Designing a minibinder against a bacterial glyoxalase superfamily protein

The target is a bacterial protein of the glyoxalase superfamily. Its binding site is a face of β-strands and the adjoining loops, with aromatic, polar and charged side chains.

Target sequence: MTKSLPAIPILRSFDEDRTRAFYQGFLDFTVDWEHRFSPDAPLYMQISLGETKLHISEHHGDGVPGSAIFVPIVGLRAYHARITAKNYPNMRPGIVDTPWNTWLMQVTDPSGNKLNFNEYKDA

Starting binder, a helical design of 64 residues: SEAMLKLNEKHLREALAAIIPAWFRHNPSAPDADYERFRRKLADAETLEDLRALYREFDAYVNQ

Predicted structure:
Amino acid sequence: MTKSLPAIPILRSFDEDRTRAFYQGFLDFTVDWEHRFSPDAPLYMQISLGETKLHISEHHGDGVPGSAIFVPIVGLRAYHARITAKNYPNMRPGIVDTPWNTWLMQVTDPSGNKLNFNEYKDA
Amino acid sequence: SEAMLKLNEKHLREALAAIIPAWFRHNPSAPDADYERFRRKLADAETLEDLRALYREFDAYVNQ
């Protein structure tokens, strides 16, 4: 019997410091592990926010920026308030009402990856 | 790296499951048999000590 597990998107990164500041400093992701094959090799790391896991890769050929990932979330207003209170430079995402009965907060990371945080209103 | 050896069993297993395929994906001249060997060893690893031994073998392989 085949059983799939939750997918882990691989997101391309072009700037490690800005990526860490964005995910760890602004969005409150934690770094689960990180790896380089040699001191000068590209970074590859896993980050998480609750049950959401992402891979961040500096490797050529991993991921294509401009794509979006859908991130279901509970407590979006509290999360939005928490990250907004940090006064992160040039990052003031709003919450919008969608035609699909969700609250949406969209952010774009420093490398052009989009995260669509959605909370279902009737959940 | 030494940071990898400090990971708990869950994170080290996750990391190995990711970085082994990533290496071979980015190094297509490496023999398929070597990839399958590392995959089987990861599948067979039962303890943190097994995973650490596997990481050391993989790290040595990558850095020849």

All structures and outcomes here are computer predictions, not measurements of binding. Each step alters the best design so far, called the current lead, and is judged against it. Substitutions are always in the binder.

1. Problem: M4, in the first helix, packs against target H35. E14, in the second, lies against target W33, hydrogen-bonds to Q46 and forms a salt bridge with K53, though it is near the like-charged D32. What does M4L/E14F do? Solution: It is predicted to be severely damaging, and the binder cannot be placed reliably. Phenylalanine cannot make glutamate's polar contacts, a likely cost, although M4L may contribute.

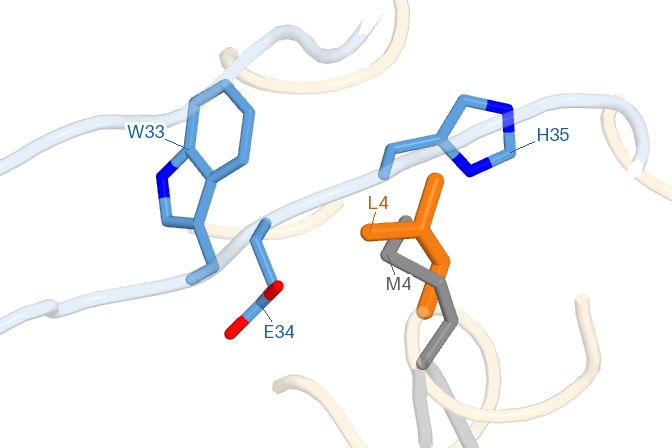
M4L beside target W33, E34 and H35, with the old side chain in gray, the new one in orange and target residues in blue. In every panel, a dashed line is a polar contact in that particular model; the text goes by what most predictions agree on, which may be fewer bonds.

2. Problem: A15, in the second helix, rests on target W33. How does A15I fare? Solution: This substitution is predicted to be damaging, leaving the binding position uncertain. The helix probably lies too close to the tryptophan ring to accommodate a branched side chain.

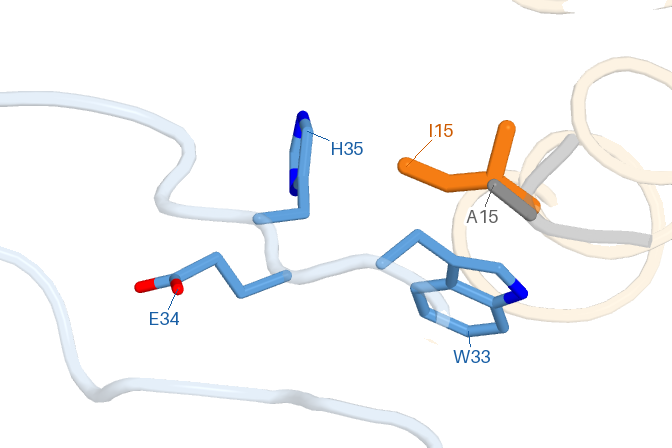
A15I with target W33, E34 and H35.

3. Problem: A15 contacts target W33, while H26, farther along the helix, grazes the target loop at H59, H60 and D62. What follows from A15R/H26Y? Solution: The pair is predicted to be damaging, and no dependable arrangement emerges. Arginine may crowd W33, but its effect cannot be separated from the tyrosine's.

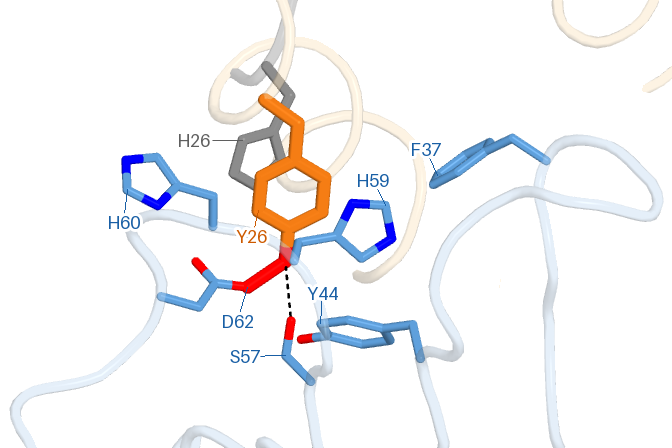
H26Y with target F37, Y44, H59, H60 and D62.

4. Problem: A15 and A18, a helical turn apart, both lie on target W33. What is the effect of A15D/A18F? Solution: Severe damage is predicted, with no convincing model of the complex. Burying a charge against the ring could be costly, as could forcing phenylalanine into an alanine's space.

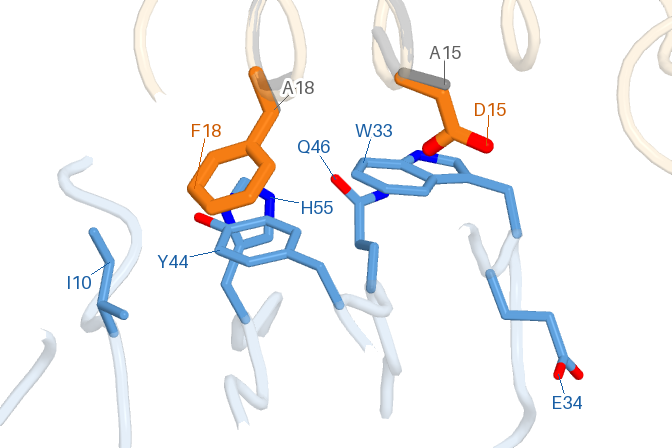
A15D/A18F laid onto the earlier design's pose, with target W33, Y44, Q46 and H55.

5. Problem: N63, near the end of the fourth helix, only brushes target F37. Does N63Q change anything? Solution: It is predicted to be tolerated, with no real gain, so the current lead stays. The longer amide hydrogen-bonds to the F37 backbone, but that bond alone seems to be worth little.

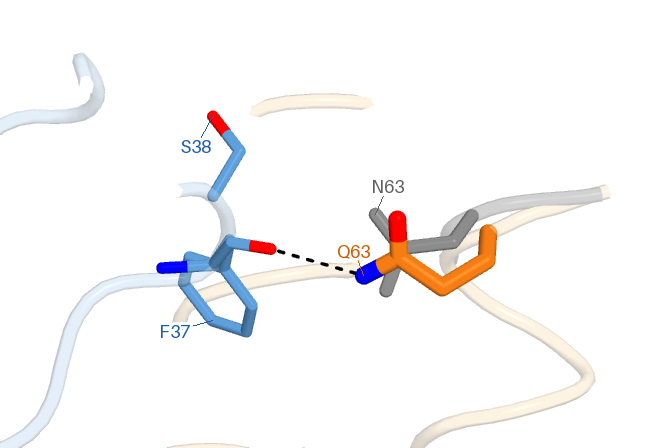
N63Q with target F37 and S38.

6. Problem: R25, in the second helix, has no lasting contact with the target. What happens with R25S? Solution: Serine is predicted to be tolerated, without benefit, and R25 is kept. Serine makes no steady contact either, which probably explains the indifference.

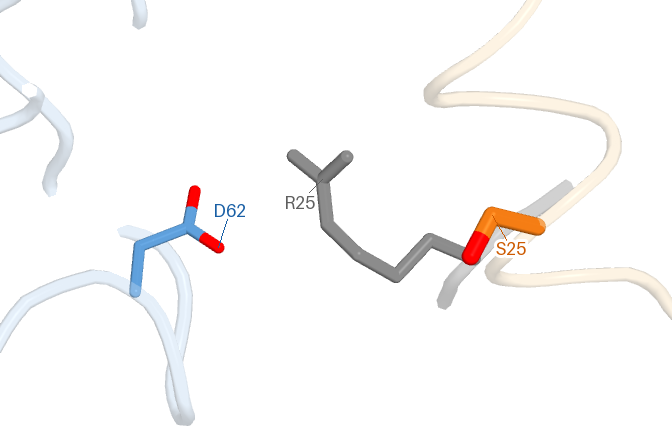
R25S with target D62.

7. Problem: K10, in the second helix, sits near target K53, another positive charge. E46, in a binder loop, makes no steady target contact. How does K10E/E46K compare? Solution: The pair is predicted to be advantageous and becomes the current lead. E10 forms a salt bridge with K53, while K46 stays out of contact. Replacing repulsion with attraction is the likely reason, though neither substitution is tested alone.

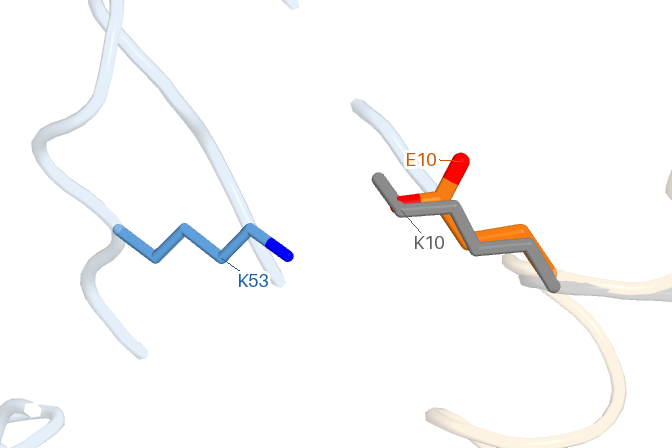
K10E with target K53.

8. Problem: L7, in the loop before the second helix, packs on target W33, and E10 pairs with target K53. What does L7K/E10Q do? Solution: The prediction is that it is severely damaging, with the binder's placement unresolved. Losing a hydrophobic side chain and an acid, while adding positive charge in the region of K53, could account for this.

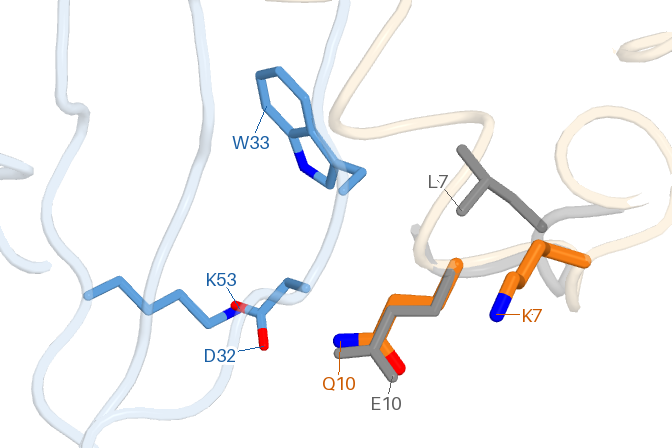
L7K/E10Q laid onto the earlier design's pose, with target D32, W33 and K53.

9. Problem: With L7 on target W33 and E10 paired with target K53, what comes of L7E/E10A? Solution: This pair is predicted to be damaging. E7 still lies against W33, but A10 loses contact. Binder Y55 and V62 settle onto target H35 and F37, apparently too little to offset the missing salt bridge, the less hydrophobic residue at position 7, or both.

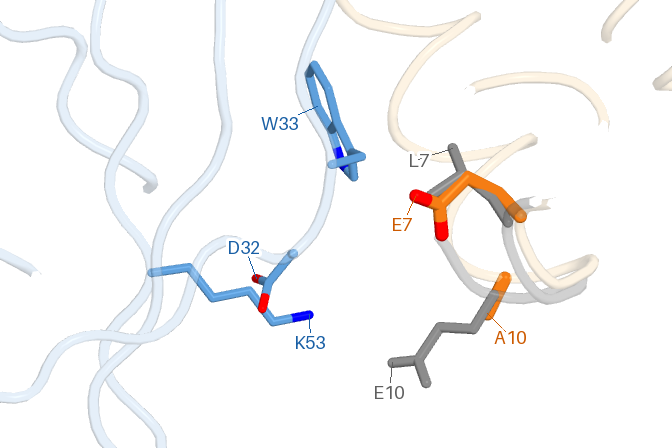
L7E/E10A with target D32, W33 and K53.

10. Problem: H11, in the second helix, packs against target D32 and W33 and hydrogen-bonds to the D32 backbone. H26 skims target H59, H60 and D62. How does H11L/H26Q fare? Solution: It is predicted to be severely damaging, and no trustworthy binding mode is found. Leucine's side chain cannot supply the hydrogen bond, making H11L the likelier cause, though H26Q may share the blame.

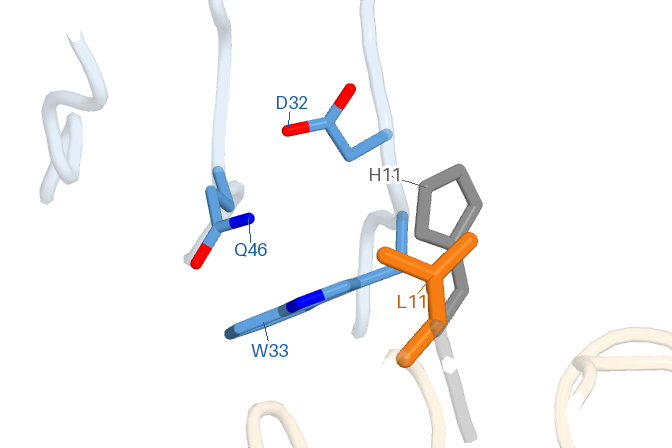
H11L with target D32, W33 and Q46.

11. Problem: A15 sits on target W33, and V62, in the fourth helix, lightly touches target F37. What is expected of A15G/V62I? Solution: Together they are predicted to be severely damaging, leaving the complex ill defined. Glycine removes the methyl group facing W33 and tends to loosen helices, so smaller may be no better than larger here. The isoleucine's part is unknown.

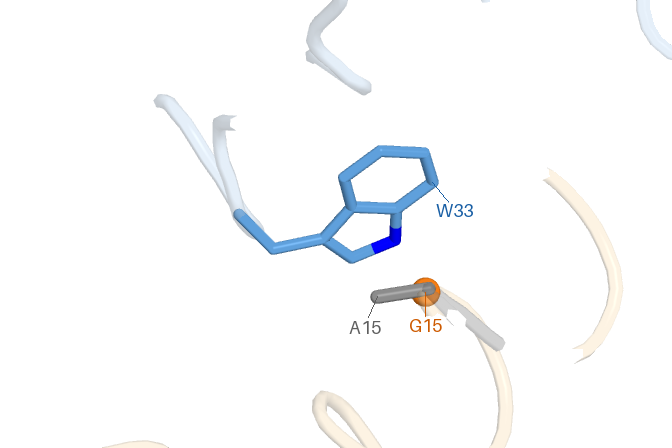
A15G with target W33.

12. Problem: E14 engages target W33, Q46 and K53, whereas Y55, in the fourth helix, just reaches target H35. What does E14Y/Y55A bring? Solution: The predicted effect is severely damaging, with no reliable fit to the target. As in step 1, an aromatic ring replaces the acid that pairs with K53. Removing Y55 might also weaken the binder's own packing.

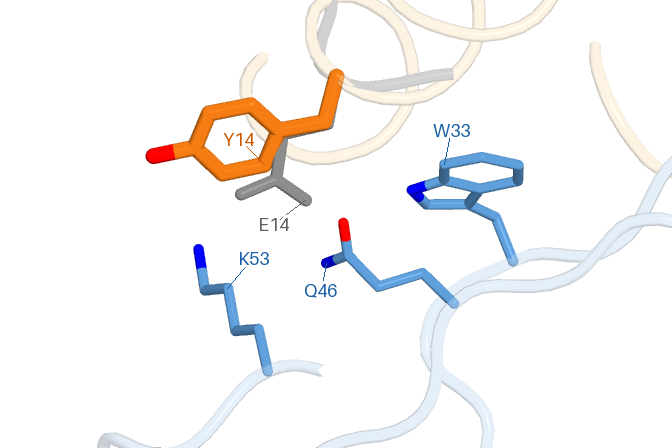
E14Y laid onto the earlier design's pose, with target W33, Q46 and K53.

13. Problem: A18 packs against target W33. How does A18S compare? Solution: Serine is predicted to be damaging. It still touches W33, but binder H11 and E14 no longer pack on that ring. The added hydroxyl seems to unsettle the way the whole helix is seated.

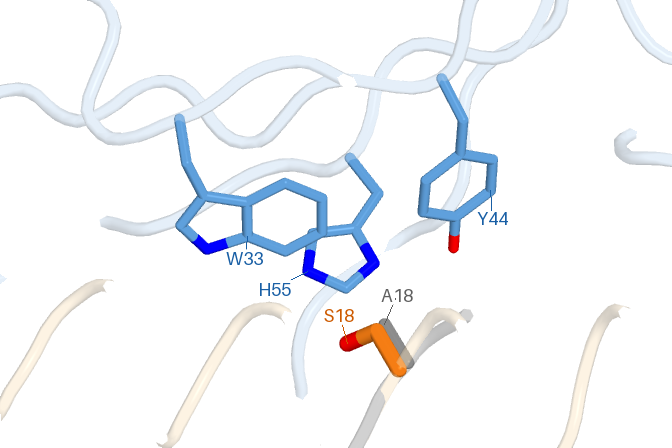
A18S with target W33, Y44 and H55.

14. Problem: A22, in the second helix, makes no steady target contact. What does A22L do? Solution: It is predicted to be strongly advantageous and becomes the current lead. Leucine packs against target F37, Y44 and H59, probably filling a space among the rings that alanine leaves empty. Binder R25 also gains a salt bridge with target D62, and binder V62 packs on F37.

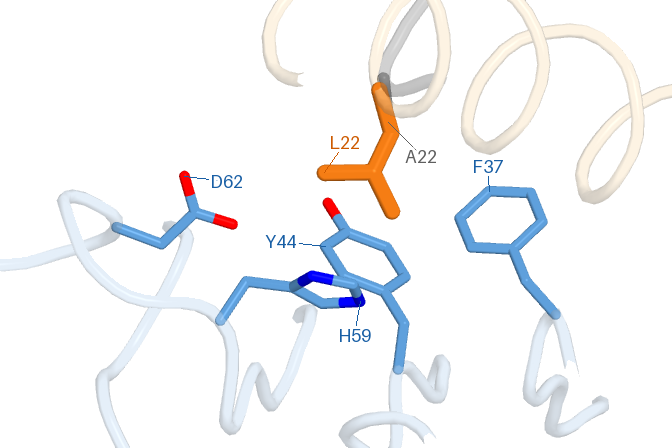
A22L with target F37, Y44, H59 and D62.

15. Problem: E14 now hydrogen-bonds to target W33 as well as Q46, and still pairs with K53. Y55 grazes target H35. What results from E14N/Y55R? Solution: The combination is predicted to be damaging. N14 only brushes target I8, W33 and Q46, and R55 remains marginal at H35. Binder A18 shifts from W33 to Y44, H11 loses its hydrogen bond, and V62 slips off F37, while R25 and H26 gain hydrogen bonds to the target loop. The shorter, neutral asparagine probably anchors the helix less well, though Y55R may also matter.

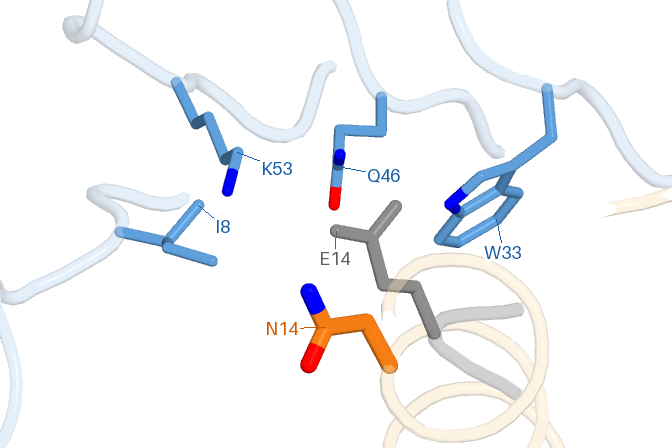
E14N with target I8, W33, Q46 and K53.

16. Problem: L22 nestles against target F37, Y44 and H59. What is the effect of L22F? Solution: Phenylalanine is predicted to be damaging. It touches the same residues, but binder R25 loses its salt bridge with target D62. The larger, rigid ring may hold this end of the helix slightly out of place.

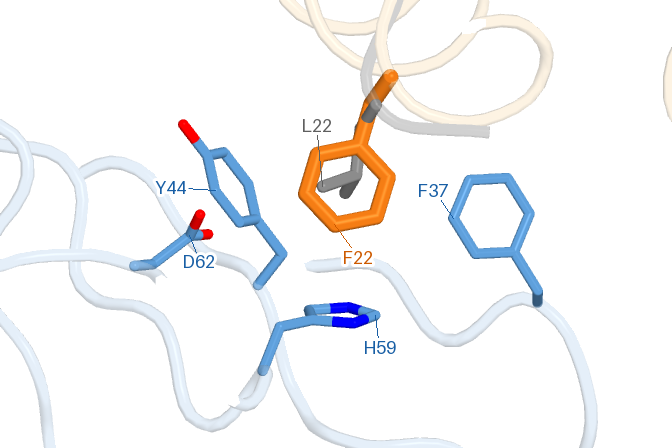
L22F with target F37, Y44, H59 and D62.

17. Problem: Neither P31, in a loop, nor R40, in the third helix, has a steady target contact. How does P31S/R40E fare? Solution: The pair is predicted to be tolerated, with essentially no change, and is not carried forward. Both new residues remain off the interface, which probably explains the result.

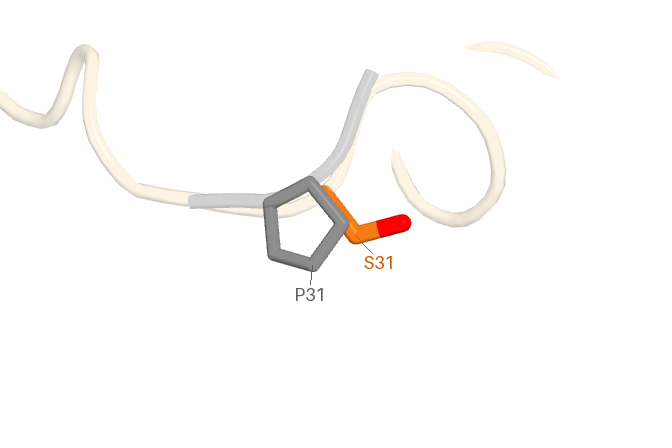
Close-up of P31S, with no target residue near enough to be drawn.

18. Problem: P21, in the second helix, has no steady target contact, and N63 lightly touches target F37. What follows from P21E/N63H? Solution: This is predicted to be advantageous, giving a new current lead. H63 hydrogen-bonds to the F37 backbone and binder H26 to target D62, while E21 makes no steady contact. The E10 salt bridge and V62 packing are lost. Glutamine made a similar backbone bond without benefit in step 5, so removing a helix-distorting proline may matter, but the substitutions are not separated.

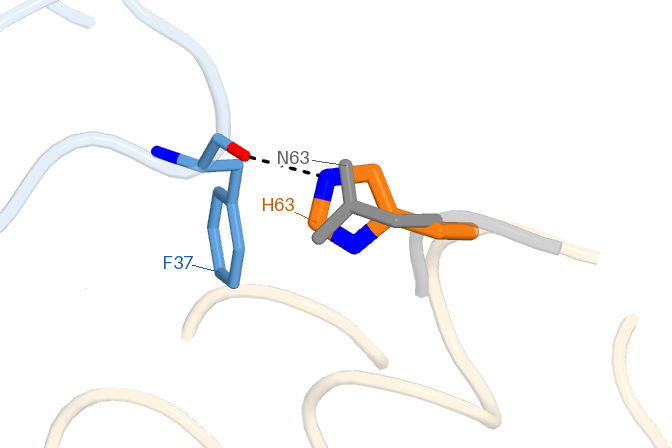
N63H with target F37.

19. Problem: L22 contacts target F37, Y44 and H59. How does L22M compare? Solution: Methionine is predicted to be damaging, so leucine stays. The contacts are unchanged and do not explain the loss. A flexible, unbranched chain may fill the space less snugly.

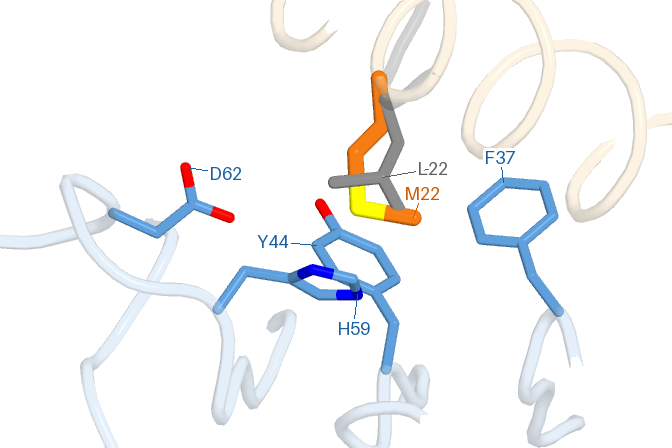
L22M with target F37, Y44, H59 and D62.

The best design comes from step 18 and carries K10E/P21E/A22L/E46K/N63H. It is predicted to bind far better than the start, with a confidently modelled interface.

Final sequence: SEAMLKLNEEHLREALAAIIELWFRHNPSAPDADYERFRRKLADAKTLEDLRALYREFDAYVHQ

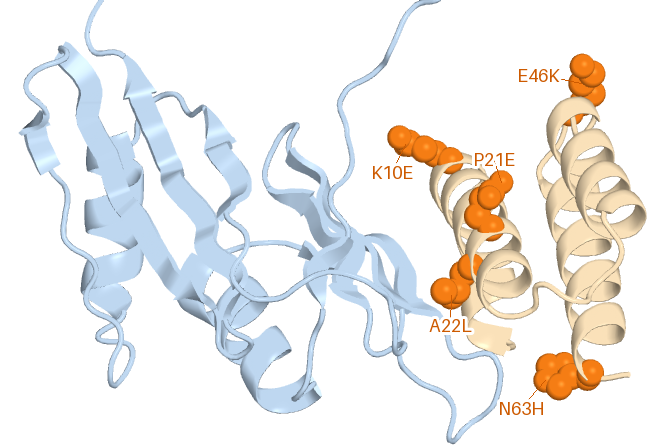
The final complex, with the target in pale blue, the binder in pale orange and side chains that differ from the start as orange spheres.

The predictions favor a binder whose second helix lies closely across target W33 and F37. Around W33, they favor alanine at positions 15 and 18: isoleucine at 15 and serine at 18 each hurt on their own. They also support keeping hydrophobic L7, H11 for its bond to the D32 backbone, and E14 for its reach to Q46 and K53, although these positions are only tested in pairs. An acid appears preferable to lysine at position 10, even though its salt bridge is absent from the final model.

At position 22, facing target F37, Y44 and H59, leucine is favored over alanine, phenylalanine and methionine. Binder I19, W23 and F58 also pack on F37, though they are never varied. At the edges, R25 and H26 meet target D62, and H63 bonds to the F37 backbone. The predictions argue against bulk or added polarity at the alanines facing W33, positive charge near K53, and giving up the polar contacts of H11 and E14.